Biochemist: The target is a phage tail collar domain-containing protein from Pseudomonadota. Its sequence is: MAELYLGQIIQGGWNFAPAHTALCNGQLVPIQQNSALFALLGTTFGGNGVNNFALPDLRGRTPVHWGQGPGLSNYVIGQQAGVETETLLSTNLPAHNHSATFTSTSSFNASGVQPKASLQTPDNGTVLGHAVDLNQTGSAPAIYCPAGTATTIPLGGLNVAGTVTVGATGGNVPISTLQPYLAITFVITLTGIFPSRS

The starting minibinder has 81 residues: DNLPDSVKVTLKLGPDKDSDDPNILLLKITIEVTYKGKKTTFNFEFKLLKDQDGLEEEVIRLAKIMAKVSIRKAIQDAKDN

Predicted complex (target, then binder):
């Protein structure tokens, strides 16, 4: 039976700390009763280094090897980071827009039949009518073409105004960043063989 | 006033009698701190592998760490009383 190293972190299926181990719960432990472990860990995981020091806290955390792999961030032993949820804000979205289309069904009409035009100035509700020579010079001006005329141009002066309002969407509900996980026990040995340094 | 009157370090390194593995050594470090005339003794134990590079250097390093811890504790205890 091989003896374990001091300060070794072990995974297990039990729900307690076996004898000579402690749960990795980030707890402060006294140096006097754990002096060999303190000589190994120091205050890497916390504590004041005078009368106590902290064990690792692996509750809800995935271990990551310290150092810097190629193209990756640098990690320092004892470092903690990451979040369980993320809320997207307007500043987190790329610049974007939505197309909107305004289609008018407005028309500009003139009277196609009698009565003849009788007014020189418009008023509320007046319409174009048959042209009339009010000075009685003998000819009414022709201002209309037959229906179905192949070439037309739009009349000026029609103003179609309005707004298109695009409503807000999204509720700012936090999204989870957690991957599928299975919680197991992590303990650290309180006794064992002191690991050799290089 | 933050320095001890004296520090005595005693080292014993030998086979671990509680182990059948001859490659496991037991290091016993005794630190005796005298501070303002009061003597306090601290005892520490380490299980070490016999067949390791730099065993003597590691023993010295551990002794220095434990002496530092013992001095701090002795001074703290004197201030708390």
């Amino acid at each position: 039976m091989a003896e374990l190293y001091l300060g070794q972190i072990i995974q297990g299926g039990w729900n307690f700390a076996p004898a000579h181990t402690a749960l990795c719960n980030g707890q402060l432990v006294p140096i006097q009763q754990n002096s060999a472990l303190f000589a190994l860990l120091g205050t890497t995981f916390g504590g004041n280094g005078v009368n106590n020091f902290a064990l690792p806290d692996l509750r809800g955390r995935t271990p990551v090897h310290w150092g810097q792999g190629p193209g990756l961030s640098n990690y320092v032993i004892g470092q903690q980071a990451g979040v369980e949820t993320e809320t997207l804000l307007s500043t987190n979205l790329p610049a974007h827009n939505h197309s909107a289309t305004f289609t008018s069904t407005s028309s500009f009409n003139a009277s196609g039949v009698q009565p003849k035009a009788s007014l020189q100035t418009p008023d509320n509700g007046t319409v174009l009518g048959h042209a009339v020579d009010l000075n009685q010079t003998g000819s009414a001006p022709a201002i209309y073409c037959p229906a179905g005329t192949a070439t037309t141009i739009p009349l000026g002066g029609l103003n179609v105004a309005g707004t298109v309002t695009v409503g807000a969407t999204g509720g700012n509900v936090p999204i989870s960043t957690l991957q599928p996980y299975l919680a197991i026990t992590f303990v650290i040995t309180l006794t064992g063989i002191f690991p050799s340094r290089s | 006033d933050n320095l001890p009157d004296s520090v005595k370090v005693t080292l014993k390194l030998g086979p671990d009698k509680d182990s059948d593995d001859p490659n496991i050594l037991l290091l016993k470090i005794t630190i005796e701190v005298t501070y303002k005339g009061k003597k306090t003794t601290f005892n520490f134990e380490f299980k070490l592998l016999k067949d390791q590079d730099g065993l003597e250097e590691e023993v010295i390093r551990l002794a220095k760490i434990m002496a530092k811890v013992s001095i701090r504790k002795a001074i703290q205890d004197a201030k708390d009383n």

Where does it sit?

Structural biologist: Against a helical patch, target Ile31 to Ala39, and nearby loops, including those around Gly49 and Phe194. The binder faces them mainly with its third strand and its helix. All structures and outcomes here are computed, with no measurements behind them.

Biochemist: What does valine 69 to tryptophan, in the binder's helix, do to binding?

Structural biologist: Predicted binding becomes stronger, so this is now the working design. Valine touches target Ile31 and Phe38. Tryptophan keeps both, reaches Gln32 and hydrogen-bonds to the Val50 backbone, so its size and ring NH probably both help. Binder Glu58, Arg72 and Lys73 also gain contacts.

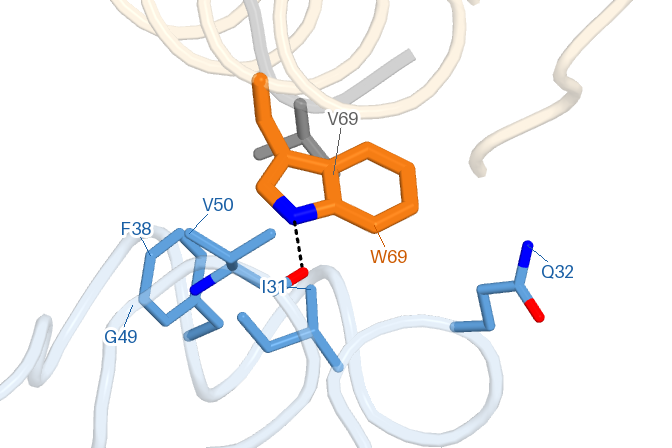
Valine 69 (gray) to tryptophan (orange), with target Ile31, Gln32, Phe38, Gly49 and Val50 in blue. These views use one predicted model apiece and draw its polar contacts as dashes; the text goes by what most predictions agree on, which may be fewer bonds.

Biochemist: Is phenylalanine 46 to aspartate, on the third strand, an upgrade or a downgrade?

Structural biologist: A large predicted downgrade. The ring lies against target Ala36, Ala39 and Phe194, whereas the aspartate variant cannot be placed reliably. That nonpolar patch probably cannot compensate a carboxylate for losing its water.

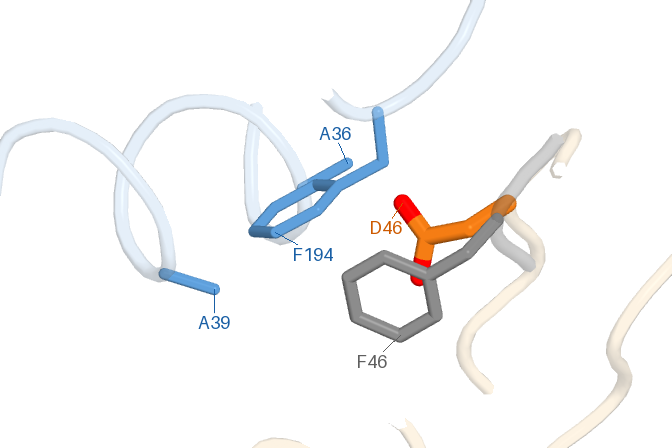
Phenylalanine 46 to aspartate, overlaid on the earlier pose, with target Ala36, Ala39 and Phe194.

Biochemist: Is leucine 48 to isoleucine, along that strand, worth it?

Structural biologist: Not for binding; no change is expected. Leucine touches target Phe194, while isoleucine makes no lasting contact, and binder Gln52 leaves target Ser196. Those contacts seem dispensable, but only gains are carried forward, so leucine stays.

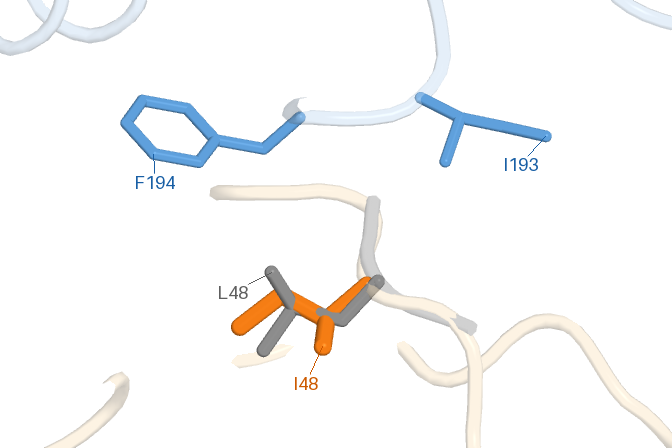
Leucine 48 to isoleucine, with target Ile193 and Phe194.

Biochemist: Should I expect tryptophan 69 to phenylalanine to boost binding?

Structural biologist: No, expect a decline. The smaller ring keeps target Ile31 but loses Gln32 and Phe38, and has no NH for the Val50 backbone. Binder Arg72 and Lys73 lose contacts too. Being aromatic is apparently not enough.

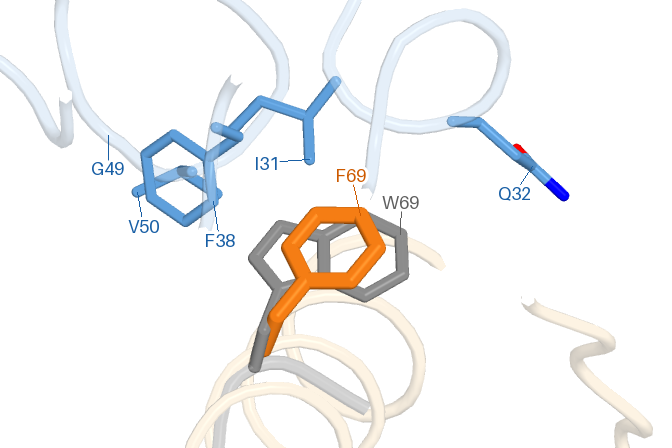
Tryptophan 69 to phenylalanine, with target Ile31, Gln32, Phe38 and Val50.

Biochemist: Would arginine 61 to threonine, in the helix, make the binder better?

Structural biologist: Probably not; predicted binding looks unchanged. Arginine touches the similarly charged target Arg197. Threonine loses that contact, and binder Glu58 gains a salt bridge to Arg197. The apparently better charge pairing brings no benefit, which the contacts leave unexplained.

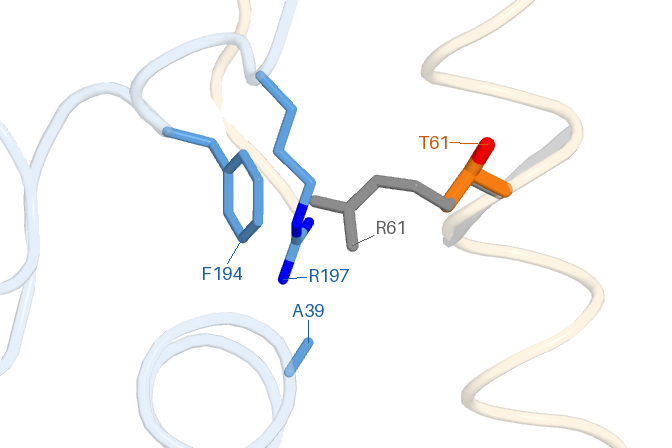
Arginine 61 to threonine, with target Ala39, Phe194 and Arg197.

Biochemist: What's the likely effect of glutamate 58 to glutamine, a helical turn away?

Structural biologist: A predicted gain, which joins the working design. Both side chains touch target Phe194, and binder Arg72 adds a hydrogen bond to the target's Asn48 backbone. An amide may suit the aromatic neighbor better than a similarly shaped carboxylate.

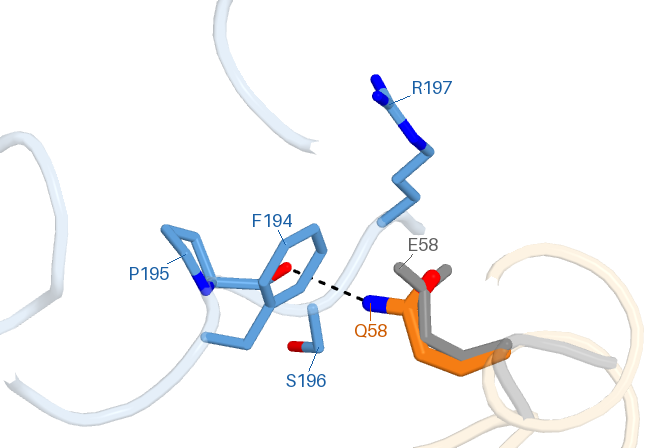
Glutamate 58 to glutamine, with target Phe194 through Arg197.

Biochemist: What follows from leucine 62 to glutamate, also in the helix?

Structural biologist: Modelled binding becomes weaker. Glutamate still touches target Phe194 and adds a salt bridge to Arg197, but binder Gln52 and Gln58 lose packing contacts. Putting charge against the ring probably costs more than the bridge returns.

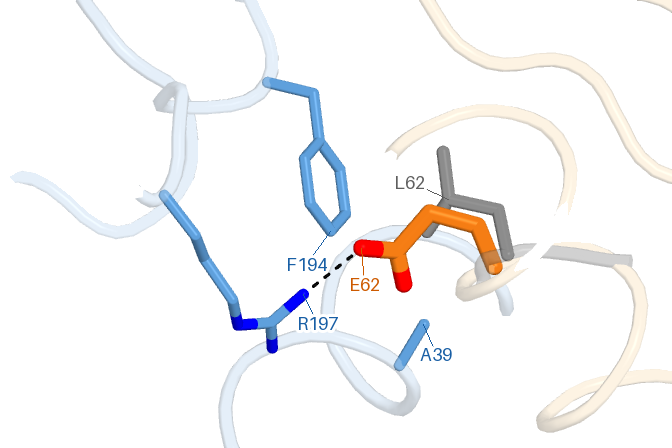
Leucine 62 to glutamate, with target Ala39, Phe194 and Arg197.

Biochemist: Is phenylalanine 46 to leucine a step up or down?

Structural biologist: A long step down in predicted binding. Leucine retains target Ala36 and Phe194 but loses Ala39, and binder Gln58 and Trp69 lose some packing, although Met66 gains some. The patch seems to need the broad ring as well as hydrophobicity.

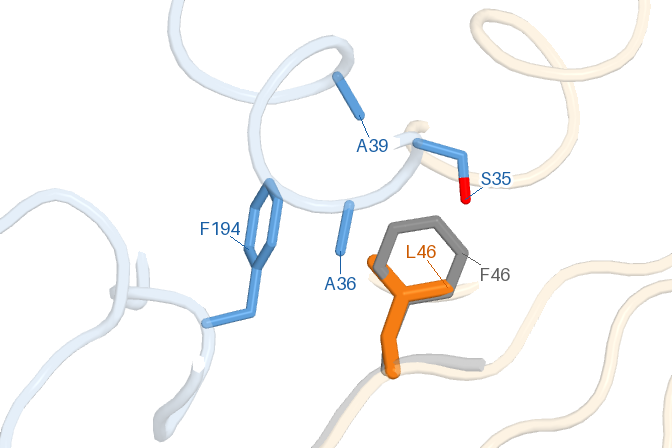
Phenylalanine 46 to leucine, with target Ser35, Ala36, Ala39 and Phe194.

Biochemist: How about isoleucine 24 to valine, on the second strand? Worthwhile?

Structural biologist: Not for binding, which is expected to hold steady. The shorter valine gives up target Glu3 but still reaches Ile193, suggesting that the extra methyl group contributes little.

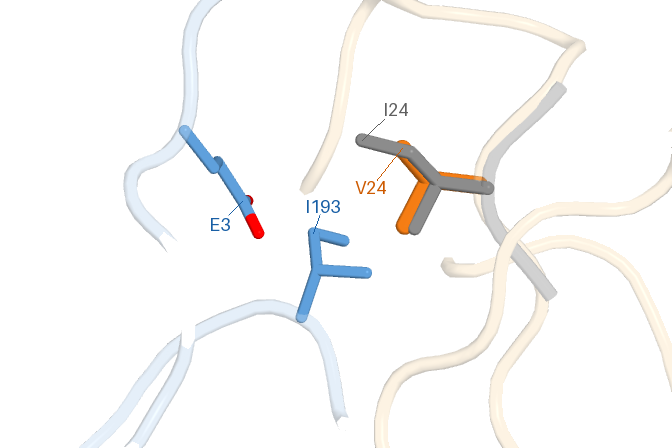
Isoleucine 24 to valine, with target Glu3 and Ile193.

Biochemist: Should glutamine 58 to histidine strengthen binding?

Structural biologist: No, a decline is predicted. Histidine keeps target Phe194 and adds Ser196, which binder Gln52 stops touching. The rigid ring may fit this loop less well than a flexible amide, so lacking negative charge seems only part of glutamine's advantage.

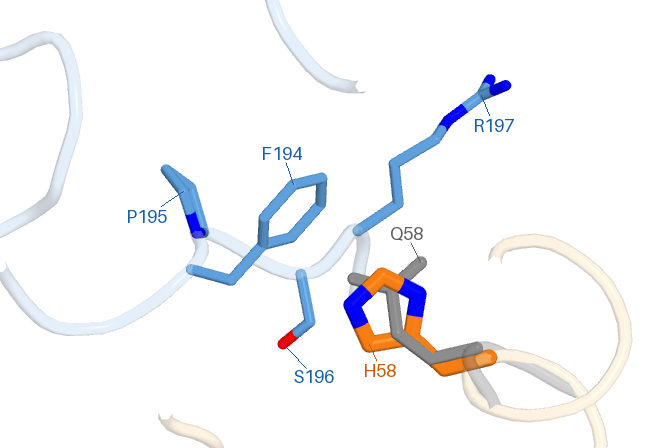
Glutamine 58 to histidine, with target Phe194 through Arg197.

Biochemist: Would glutamine 76 to phenylalanine, far along the helix, improve the binder?

Structural biologist: Probably, yes; computed binding improves, and the working design takes it on. Both residues lie against target Val50, but a nonpolar ring is plausibly the better partner for valine. Binder Arg72 also shifts its hydrogen bond from the backbone of target Asn48 to that of Gly49.

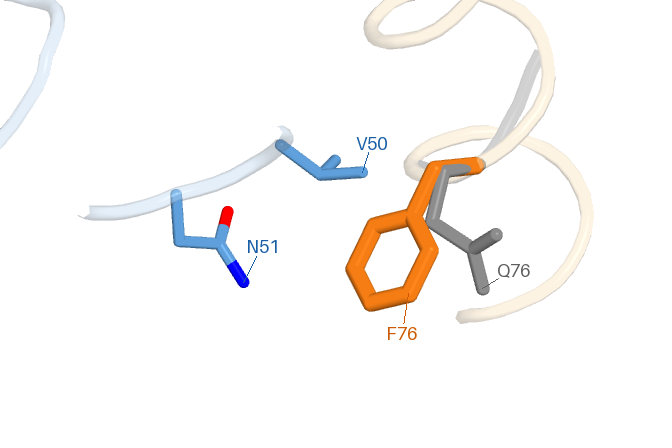
Glutamine 76 to phenylalanine, with target Val50 and Asn51.

Biochemist: What is phenylalanine 44 to tyrosine, on the third strand, likely to do?

Structural biologist: A loss in binding is predicted. Either ring touches target Ser35, but binder Arg72 loses its hydrogen bond to target Gly49. The added hydroxyl may be awkward to accommodate, though the local contacts don't show why.

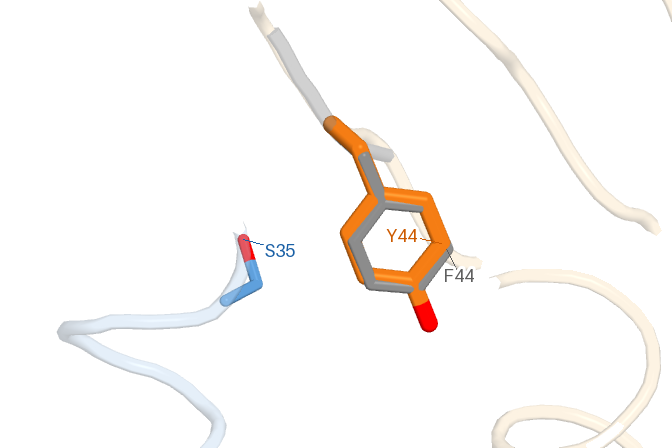
Phenylalanine 44 to tyrosine, with target Ser35.

Biochemist: What consequence does arginine 61 to histidine have?

Structural biologist: Essentially none for predicted binding. Arginine holds its positive charge near target Arg197, which histidine only grazes. Together with threonine, this suggests that the position matters little.

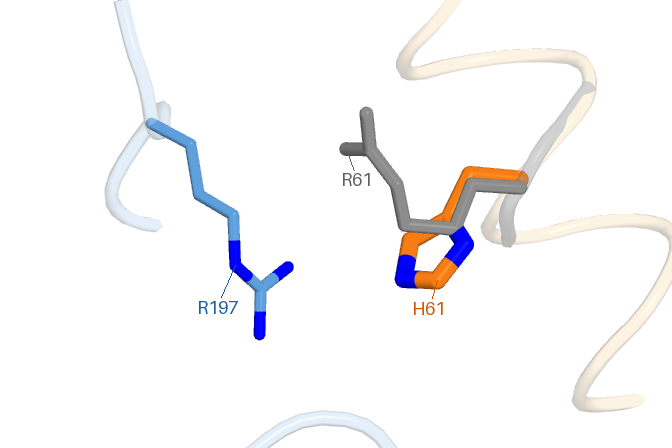
Arginine 61 to histidine, with target Arg197.

Biochemist: Upgrade or downgrade for phenylalanine 46 to glutamine?

Structural biologist: A severe downgrade is predicted. The ring that covers target Ala36, Ala39 and Phe194 is gone, and no dependable bound arrangement emerges. Glutamine is neutral, so charge was probably not aspartate's only problem.

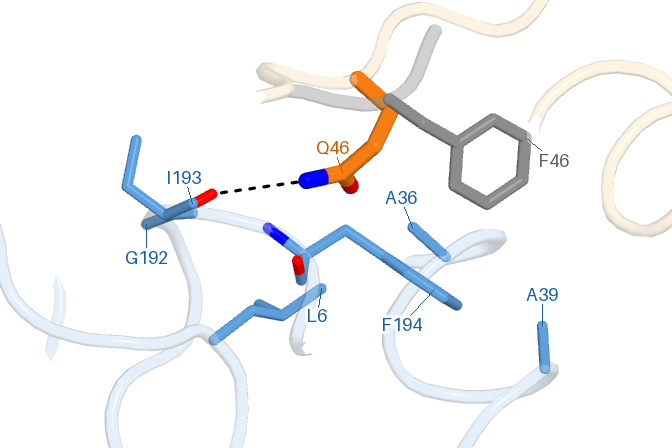
Phenylalanine 46 to glutamine, overlaid on the earlier pose, with target residues including Ala36, Ala39 and Phe194.

Biochemist: Is lysine 73 to tyrosine, in the helix, worth making?

Structural biologist: Not for binding; no real change is expected. Tyrosine trades lysine's hydrogen bond to target Asn51 for one to Gln32 and touches Val50, while binder Arg72 loses its bond to target Gly49. The gains and losses may cancel.

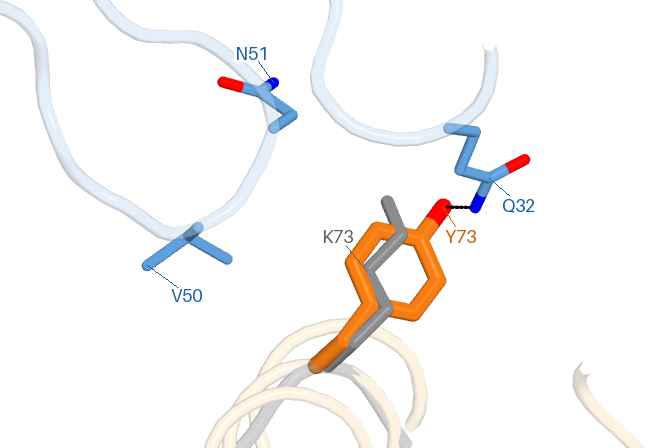
Lysine 73 to tyrosine, with target Gln32, Val50 and Asn51.

Biochemist: Can I expect a boost from leucine 49 to alanine, on the third strand?

Structural biologist: No, expect about the same binding. Leucine rests on target Ile193 and alanine scarcely reaches it, so this contact appears to add little.

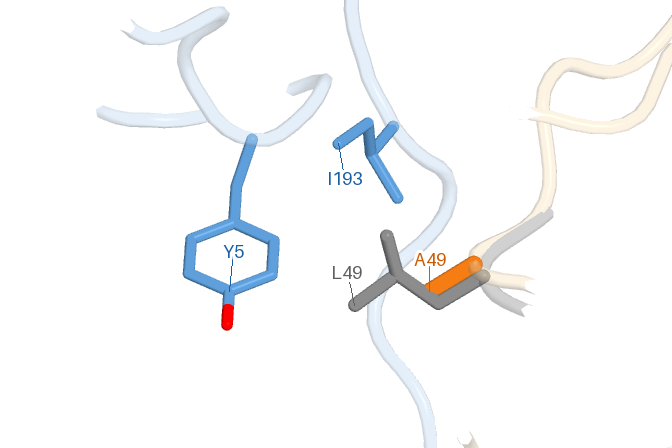
Leucine 49 to alanine, with target Tyr5 and Ile193.

Biochemist: Would methionine 66 to glutamine, in the helix, make a better binder?

Structural biologist: Probably not; the prediction is far worse. Both residues only skim target Ser35 and Ala39, so direct contacts don't explain it. Methionine might support the binder's own core in a way a polar amide cannot.

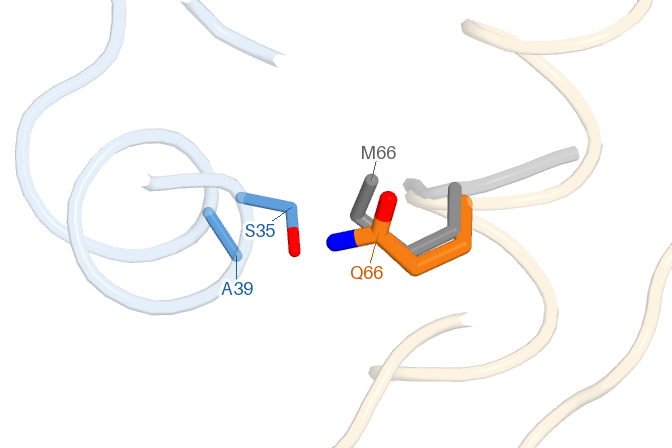
Methionine 66 to glutamine, with target Ser35 and Ala39.

Biochemist: Which design comes out best overall?

Structural biologist: The one combining valine 69 to tryptophan, glutamate 58 to glutamine and glutamine 76 to phenylalanine. It is predicted to bind far better than the start, with a confidently modelled interface. Its sequence is: DNLPDSVKVTLKLGPDKDSDDPNILLLKITIEVTYKGKKTTFNFEFKLLKDQDGLEEQVIRLAKIMAKWSIRKAIFDAKDN

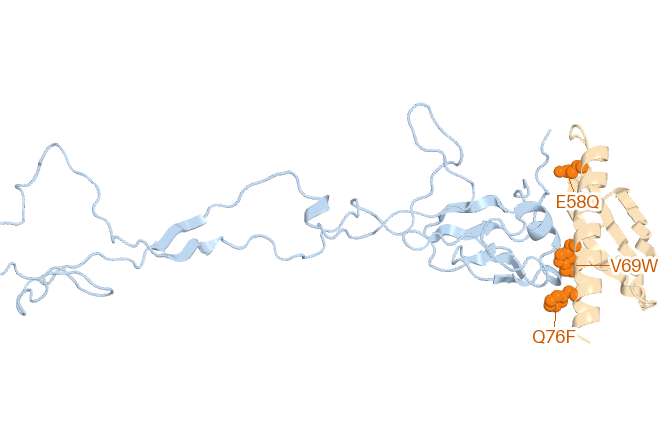
The final complex, with the target pale blue, the binder pale orange and the side chains of binder Gln58, Trp69 and Phe76 as orange spheres.

Biochemist: So what does this target want from a binder?

Structural biologist: The predictions favor two aromatic anchors. Binder Phe46 covers target Ala36, Ala39 and Phe194, and every replacement tried fares far worse. Binder Trp69 spans target Ile31, Gln32 and Phe38 while hydrogen-bonding to the backbone of the Val50 loop.

Around these, they favor a nonpolar ring at binder position 76 against target Val50, and leucine at 62 and a neutral amide at 58 beside target Phe194. In the final model, that amide also hydrogen-bonds to the target's Pro195 backbone. Binder Lys47 pairs backbone to backbone with target Phe194 and forms a salt bridge with Glu3, though no substitution tests it.

Binder positions 24, 48, 49, 61 and 73 tolerate the substitutions tried. The predictions disfavor smaller or polar residues at 46, negative charge beside target Phe194, and tyrosine at binder position 44, histidine at 58 or glutamine at 66. They favor keeping Met66 even though it hardly meets the target.